Researcher: The target is a HIT domain-containing protein: MENSCLFCRIVSGEIPATVVHRTETTVAFRDIDPKAPTHVLVIPVAHHADVVALAADPSAAADVLATAAAVAEKEGLTGGFRLIFNTGRDSGQEVFHVHAHVLGGTPLGPMLAGQ

The starting minibinder is: SAIERSDRQDRRMLRWVMKMLKRAARRNSSNAPSIMRLFKKLYAEFLAKRKANGLPPDDESDFL

Backbone model:
């Protein structure tokens, strides 16, 4: 577990979060600053910095996608949802423990604003 | 640098805990005192780490 990693400390329970789904290999919890009625972060328990690192661990990658799908179902996102991995500085990644954003519960608009 | 990245990550962690505390306080949650104790513990660790890394002192204003 990475000692300075916020998300590792959420996995361990040291830092509180609103957990909505947990498996042996994944945790899903609500974003503290939600951007949609559903805004859940899905992370592997194992520390991978980004989706590139996660892709090198195929079972963890599959588990993250499975948990994202389970979250979308639990949240009743029948109209669809967006699944986003932000990777690196240009994408605005600020926590370097890979996380998939599950966004939904409202029409989400264009992929990118103002373009 | 690695030190600056680590410091930014530590600040993000502190802001997350402070937001959880503010939310708990607004809701009159019984866990607000335990979240406050966690914040104080993490802030003390943050200050010690900054000193060990040669960074200037910090005040709490960014988190309050």
């Amino acid at each position: 577990m990475e000692n300075s990693c916020l998300f590792c400390r959420i996995v361990s329970g040291e830092i509180p979060a609103t957990v909505v789904h947990r498996t042996e290999t994944t945790v899903a919890f609500r974003d503290i600053d939600p951007k949609a009625p559903t805004h859940v972060l899905v992370i592997p328990v194992a520390h991978h910095a980004d989706v590139v690192a996660l892709a090198a661990d195929p079972s963890a990658a599959a588990d993250v996608l499975a948990t994202a799908a389970a979250v979308a179902e639990k949240e009743g996102l029948t109209g669809g949802f967006r699944l986003i991995f932000n990777t690196g500085r240009d994408s605005g990644q600020e926590v370097f423990h890979v996380h998939a954003h599950v966004l939904g519960g409202t029409p989400l608009g264009p992929m990118l604003a103002g373009q | 640098s690695a030190i600056e990245r680590s410091d930014r990550q530590d600040r993000r962690m502190l802001r997350w805990v402070m937001k959880m505390l503010k939310r708990a306080a607004r809701r009159n949650s019984s866990n607000a005192p335990s979240i406050m104790r966690l914040f104080k513990k993490l802030y003390a660790e943050f200050l010690a780490k900054r000193k060990a890394n040669g960074l200037p002192p910090d005040d709490e204003s960014d988190f309050l």

Modeller: All structures and outcomes here are computed rather than measured, and may be mistaken.

Researcher: The binder's Asn31, in helix 2, has no steady target contact. Does changing asparagine 31 to glutamate sacrifice binding strength?

Modeller: No, predicted strength improves, and this candidate becomes the parent, the design to build on and beat. Glu31 makes no lasting contact either, so the contacts don't explain the gain.

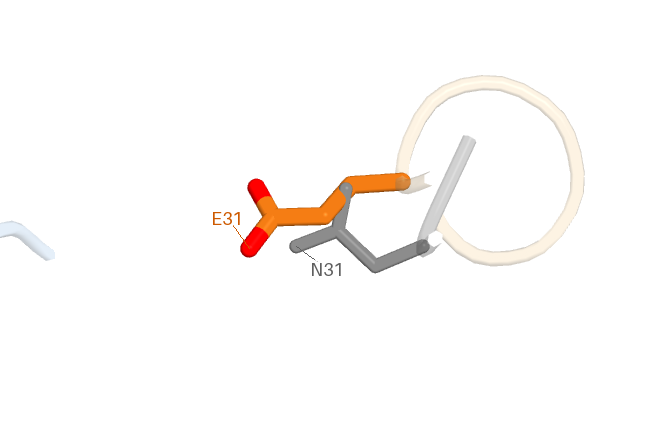
Asparagine 31 to glutamate, old side chain gray and new orange, with no target residue near enough to appear in blue. Here and below, any dashes link polar atoms that lie close in one sampled model; the description keeps to bonds found in a majority of the models.

Researcher: In helix 1, Arg12 forms a salt bridge and a backbone hydrogen bond with target Glu94, while Trp16 rests against target Leu6, Phe7, Ile10, Phe29 and Ile32. After arginine 12 to asparagine and tryptophan 16 to valine, does the binder attach better?

Modeller: No, it is predicted to attach far less well, and cannot be placed reliably on the target. Valine probably cannot cover that hydrophobic patch, though either change could be responsible.

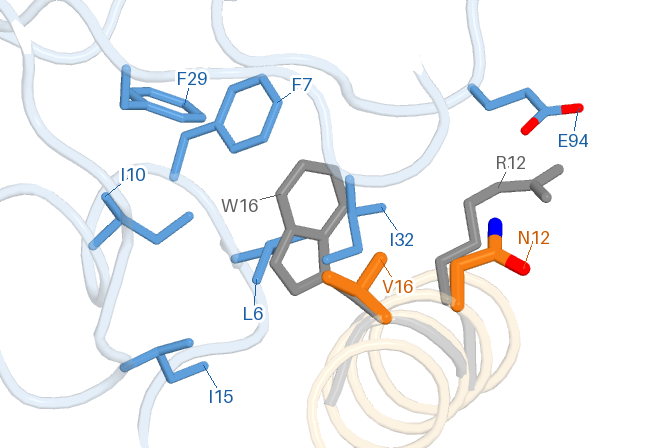
Arginine 12 to asparagine and tryptophan 16 to valine, overlaid on the parent's pose near target Leu6, Phe29, Ile32 and Glu94.

Researcher: What does arginine 12 to tyrosine, giving up that Glu94 salt bridge, do to affinity?

Modeller: It raises predicted affinity, making this the parent. Tyr12 lies against target Leu6, Glu94 and Val95, suggesting that a ring suits this partly hydrophobic surface better than a charge does.

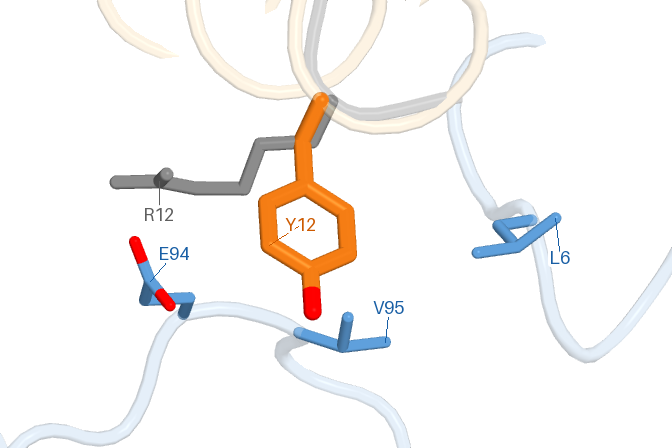
Arginine 12 to tyrosine, with target Leu6, Glu94 and Val95.

Researcher: The binder's Gln9 grazes target Ser4 and Phe96. Does glutamine 9 to methionine bring stronger binding than the parent's?

Modeller: No, modelled binding weakens. Met9 settles against Phe96, while binder Ser6 and Asp10 lose their hydrogen bonds to Ser4, and binder Met13 loses target Cys5. Position 9 may prefer a polar side chain.

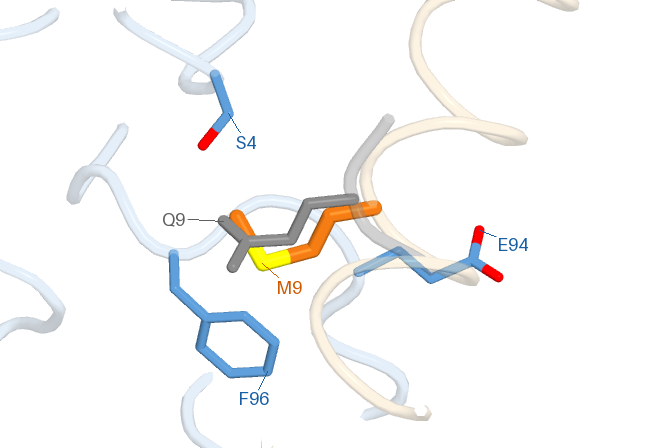
Glutamine 9 to methionine, with target Ser4, Glu94 and Phe96.

Researcher: The binder's Ser6 hydrogen-bonds to target Ser4, and its Met13 nestles among target Ser4, Cys5, Leu6, Arg9 and Ile15. How do serine 6 to glutamate and methionine 13 to glutamate look?

Modeller: Poor; predicted binding deteriorates sharply. Glu13 gains a salt bridge with Arg9 but loses Ser4 and Cys5, and Glu6 only brushes Ser4. Burying a charge beside Leu6 and Ile15 is probably costly, although the two changes aren't separated.

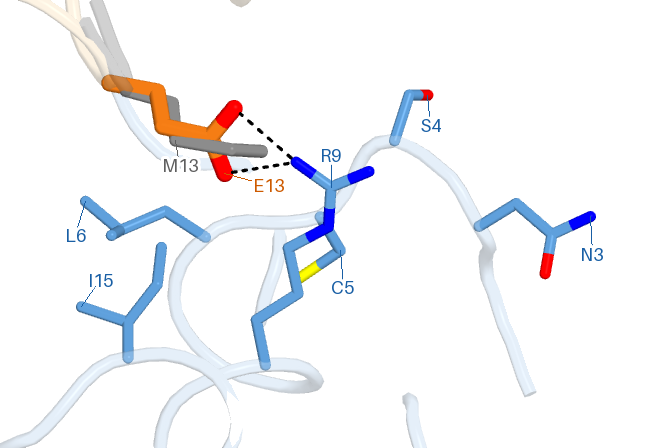
Methionine 13 to glutamate, with target Cys5, Leu6, Arg9 and Ile15.

Researcher: Asp59, in a binder loop, has no stable target contact. Say whether aspartate 59 to serine raises binding.

Modeller: It doesn't; computed binding is flat, so the parent stays. Ser59 doesn't engage the target either, which probably explains it.

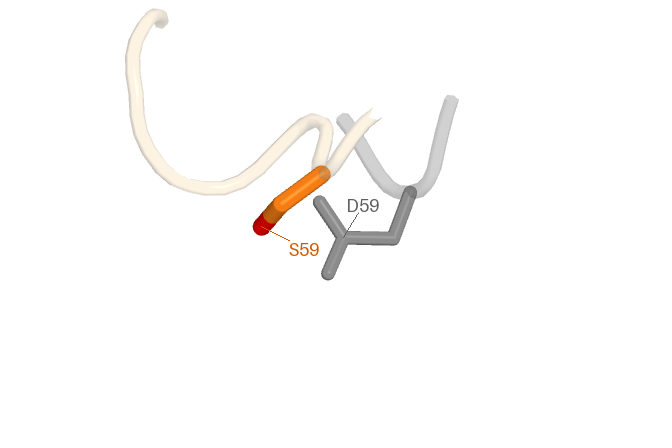
Aspartate 59 to serine, with no target residue close enough to draw.

Researcher: Binder Gln9 skims target Ser4 and Phe96, and the loop's Asp58 holds nothing on the target. Do glutamine 9 to glutamate and aspartate 58 to serine sacrifice strength?

Modeller: No, predicted strength is preserved, though neither change is kept. Glu9 leans on Phe96. The hydrogen bonds from binder Ser6 and Asp10 to Ser4 disappear again, so they seem dispensable.

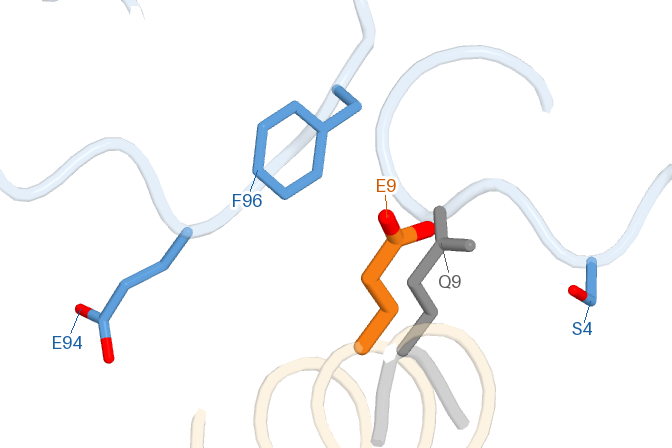
Glutamine 9 to glutamate, with target Ser4, Glu94 and Phe96.

Researcher: Binder Asp10 hydrogen-bonds to target Ser4, and helix 2's Lys41 pairs with target Glu14, near the like charge of target Arg9. After aspartate 10 to leucine and lysine 41 to glycine, does the binder attach better?

Modeller: No, it is expected to attach about as before, and the parent stands. Leu10 rests on Ser4, while Gly41 makes no steady contact. Relief from repulsion may offset the lost salt bridge.

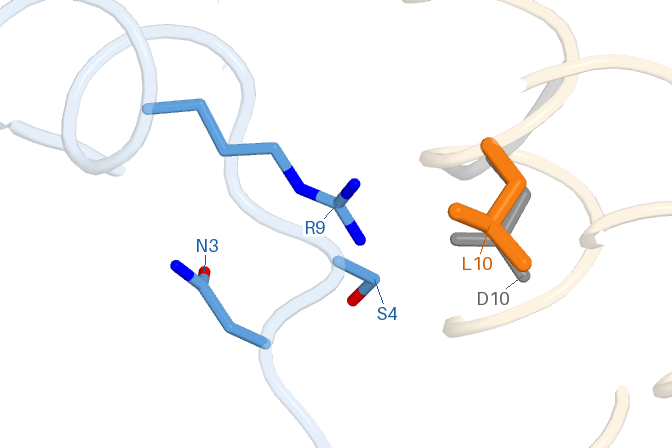
Aspartate 10 to leucine, with target Asn3, Ser4 and Arg9.

Researcher: The binder's Lys49 also hydrogen-bonds to target Ser4. What does lysine 49 to arginine do to affinity?

Modeller: Nothing meaningful; predicted affinity holds steady, and lysine stays. Arg49 sits near the target's positive Arg9, and binder positions 6, 10 and 49 all stop bonding to Ser4, again suggesting those bonds contribute little.

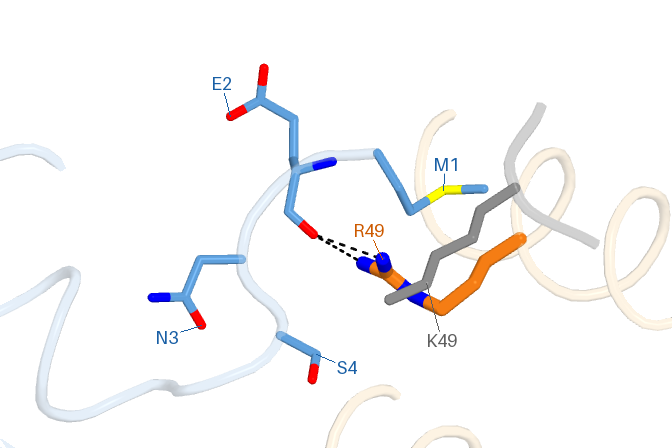
Lysine 49 to arginine, with target Met1, Glu2, Asn3 and Ser4.

Researcher: Binder Trp16 covers the target's hydrophobic patch, and binder Lys19 touches target Ile32. Do tryptophan 16 to tyrosine and lysine 19 to valine bring stronger binding?

Modeller: No, modelled binding weakens greatly. Val19 still touches Ile32. Tyr16 meets target Leu6, Ile10, Ile15 and Ile32, but loses Phe7 and Phe29. Tryptophan's larger ring may be needed to reach them, though the valine could share the blame.

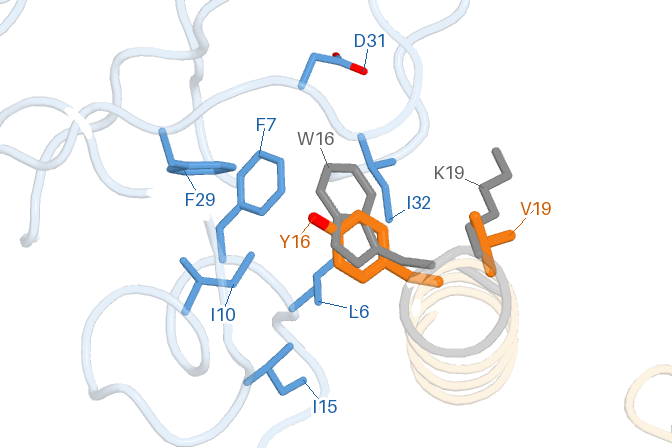
Tryptophan 16 to tyrosine and lysine 19 to valine, with target Phe7, Ile10, Phe29 and Ile32.

Researcher: In helix 2, Glu45 forms a salt bridge with target Arg9, near target Glu14, and Lys49 bonds to target Ser4. How do glutamate 45 to methionine and lysine 49 to asparagine look?

Modeller: Poor; computed binding deteriorates. Met45 hardly reaches Arg9, and Asn49 has no steady partner. Losing the salt bridge is a plausible cause, but this pair doesn't isolate it.

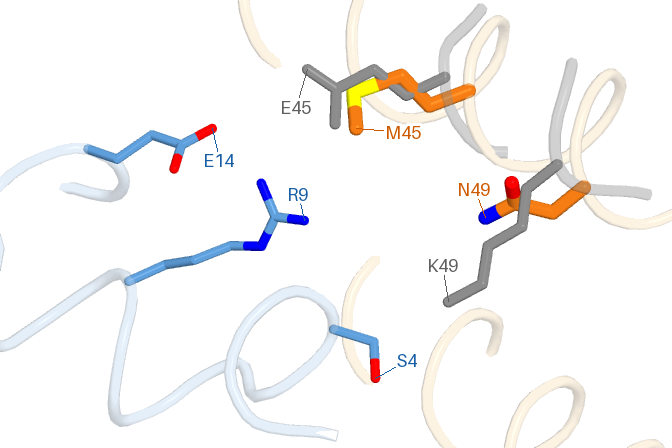
Glutamate 45 to methionine and lysine 49 to asparagine, with target Ser4, Arg9 and Glu14.

Researcher: The binder's Ser6 bonds to target Ser4, and its Lys41 pairs with target Glu14. Say whether serine 6 to glutamate with lysine 41 to glutamate raises binding.

Modeller: It doesn't; predicted binding is flat, and neither change is kept. Glu6 grazes Ser4, and Glu41 has no lasting contact. Since Glu6 is tolerated here, Glu13 looks the likelier cause of the earlier drop.

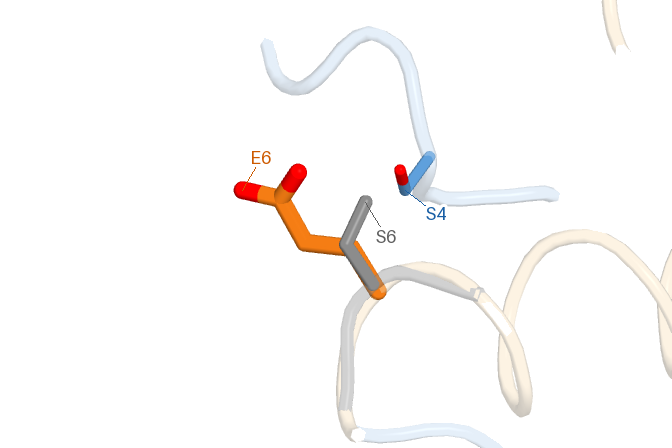
Serine 6 to glutamate, with target Ser4.

Researcher: Neither Tyr43, in helix 2, nor the loop's Asp58 steadily touches the target. Do tyrosine 43 to phenylalanine and aspartate 58 to alanine sacrifice strength?

Modeller: No, predicted strength improves, and both enter the parent. Neither new residue engages the target, so the contacts offer no explanation, and neither change can be credited alone.

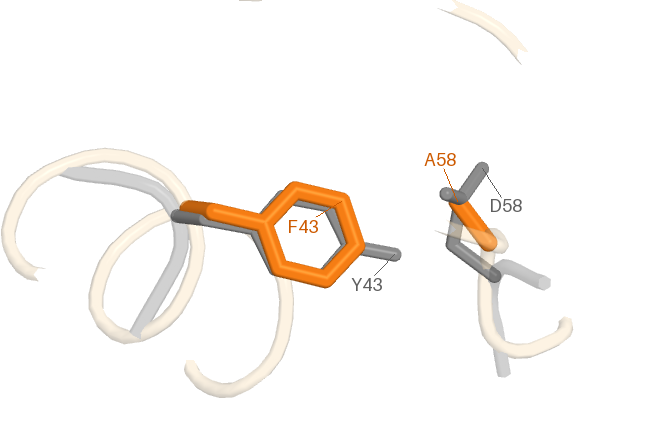
Tyrosine 43 to phenylalanine and aspartate 58 to alanine, with no target residue close enough to draw.

Researcher: In helix 1, Gln9 brushes target Ser4 and Phe96, and Met20 lies against target Ile15, Pro16 and Ile32. After glutamine 9 to glutamate and methionine 20 to glutamine, does the binder attach better?

Modeller: No, it is predicted to attach far less well. Glu9 and Gln20 hydrogen-bond to the backbones of Phe96 and Pro16 respectively, but Gln20 loses Ile15. Glu9 is tolerated in an earlier candidate, so I suspect the polar glutamine in a hydrophobic site.

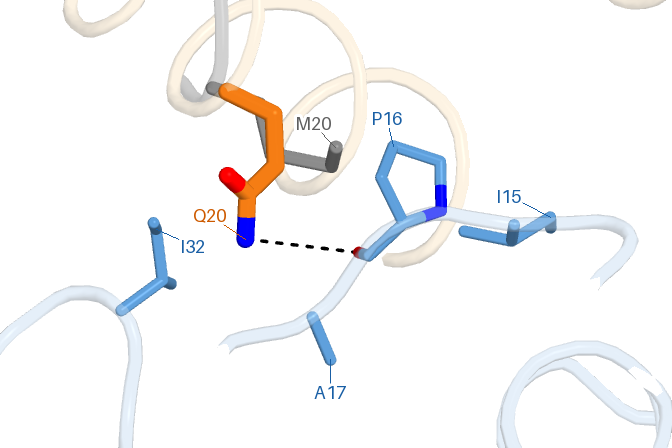
Methionine 20 to glutamine, with target Ile15, Pro16, Ala17 and Ile32.

Researcher: At that same site on target Ile15, Pro16 and Ile32, what does methionine 20 to tryptophan do to affinity?

Modeller: It lowers computed affinity. Trp20 keeps Pro16 and Ile32, adding target Ala17 and a hydrogen bond to Pro16's backbone, yet it too loses Ile15. Flexible methionine probably fits better than a bulky, rigid ring.

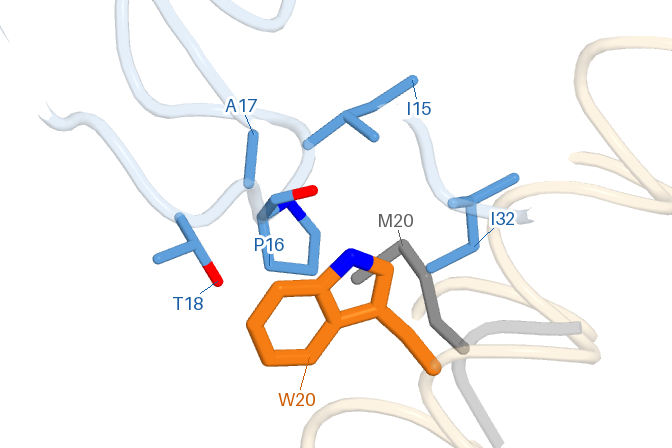
Methionine 20 to tryptophan, with target Ile15, Pro16, Ala17 and Ile32.

Researcher: Binder Asp10 bonds to target Ser4, and binder Met13 contacts target Ser4, Cys5, Leu6, Arg9 and Ile15. How do aspartate 10 to threonine and methionine 13 to glutamate look?

Modeller: Poor; predicted binding falls steeply. Thr10 makes no steady contact, and Glu13 again pairs with Arg9 while losing Ser4 and Cys5. Both Glu13 candidates suggest that a salt bridge cannot replace methionine's packing, though neither isolates the change.

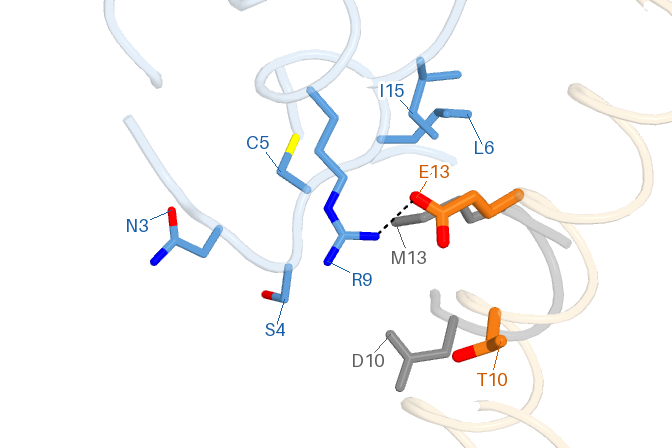
Aspartate 10 to threonine and methionine 13 to glutamate, with target Ser4, Leu6, Arg9 and Ile15.

Researcher: Which candidate is best overall?

Modeller: The one combining arginine 12 to tyrosine, asparagine 31 to glutamate, tyrosine 43 to phenylalanine and aspartate 58 to alanine. It is predicted to bind far better than the start, and its sequence is: SAIERSDRQDRYMLRWVMKMLKRAARRNSSEAPSIMRLFKKLFAEFLAKRKANGLPPADESDFL

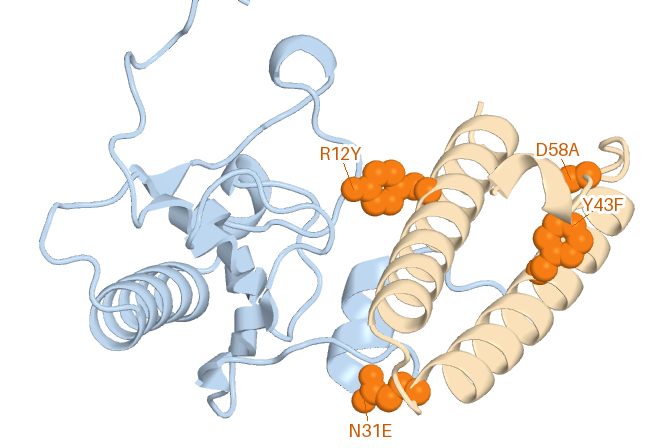
The final complex, target pale blue and binder pale orange, with side chains that differ from the start as orange spheres.

Researcher: What does this target want from a binder?

Modeller: The predictions favor a hydrophobic face on helix 1. That means tyrosine at 12 against target Leu6 and Val95, tryptophan at 16 reaching target Phe7 and Phe29, and flexible methionines at 13 and 20 around target Ile15. Binder Val17, Leu38 and Leu42 also touch Ile15, but are untested.

On helix 2, they appear to favor glutamate at 45, opposite target Arg9, while binder Lys41 and the hydrogen bonds to target Ser4 seem expendable. Away from the interface, they favor binder Glu31, and Phe43 together with Ala58, for unclear reasons.

They argue against methionine at 9 and tryptophan at 20 and, from paired changes, against a negative charge at 13, a smaller residue at 16 or a polar one at 20. In these models, new polar contacts don't appear to make up for lost hydrophobic packing.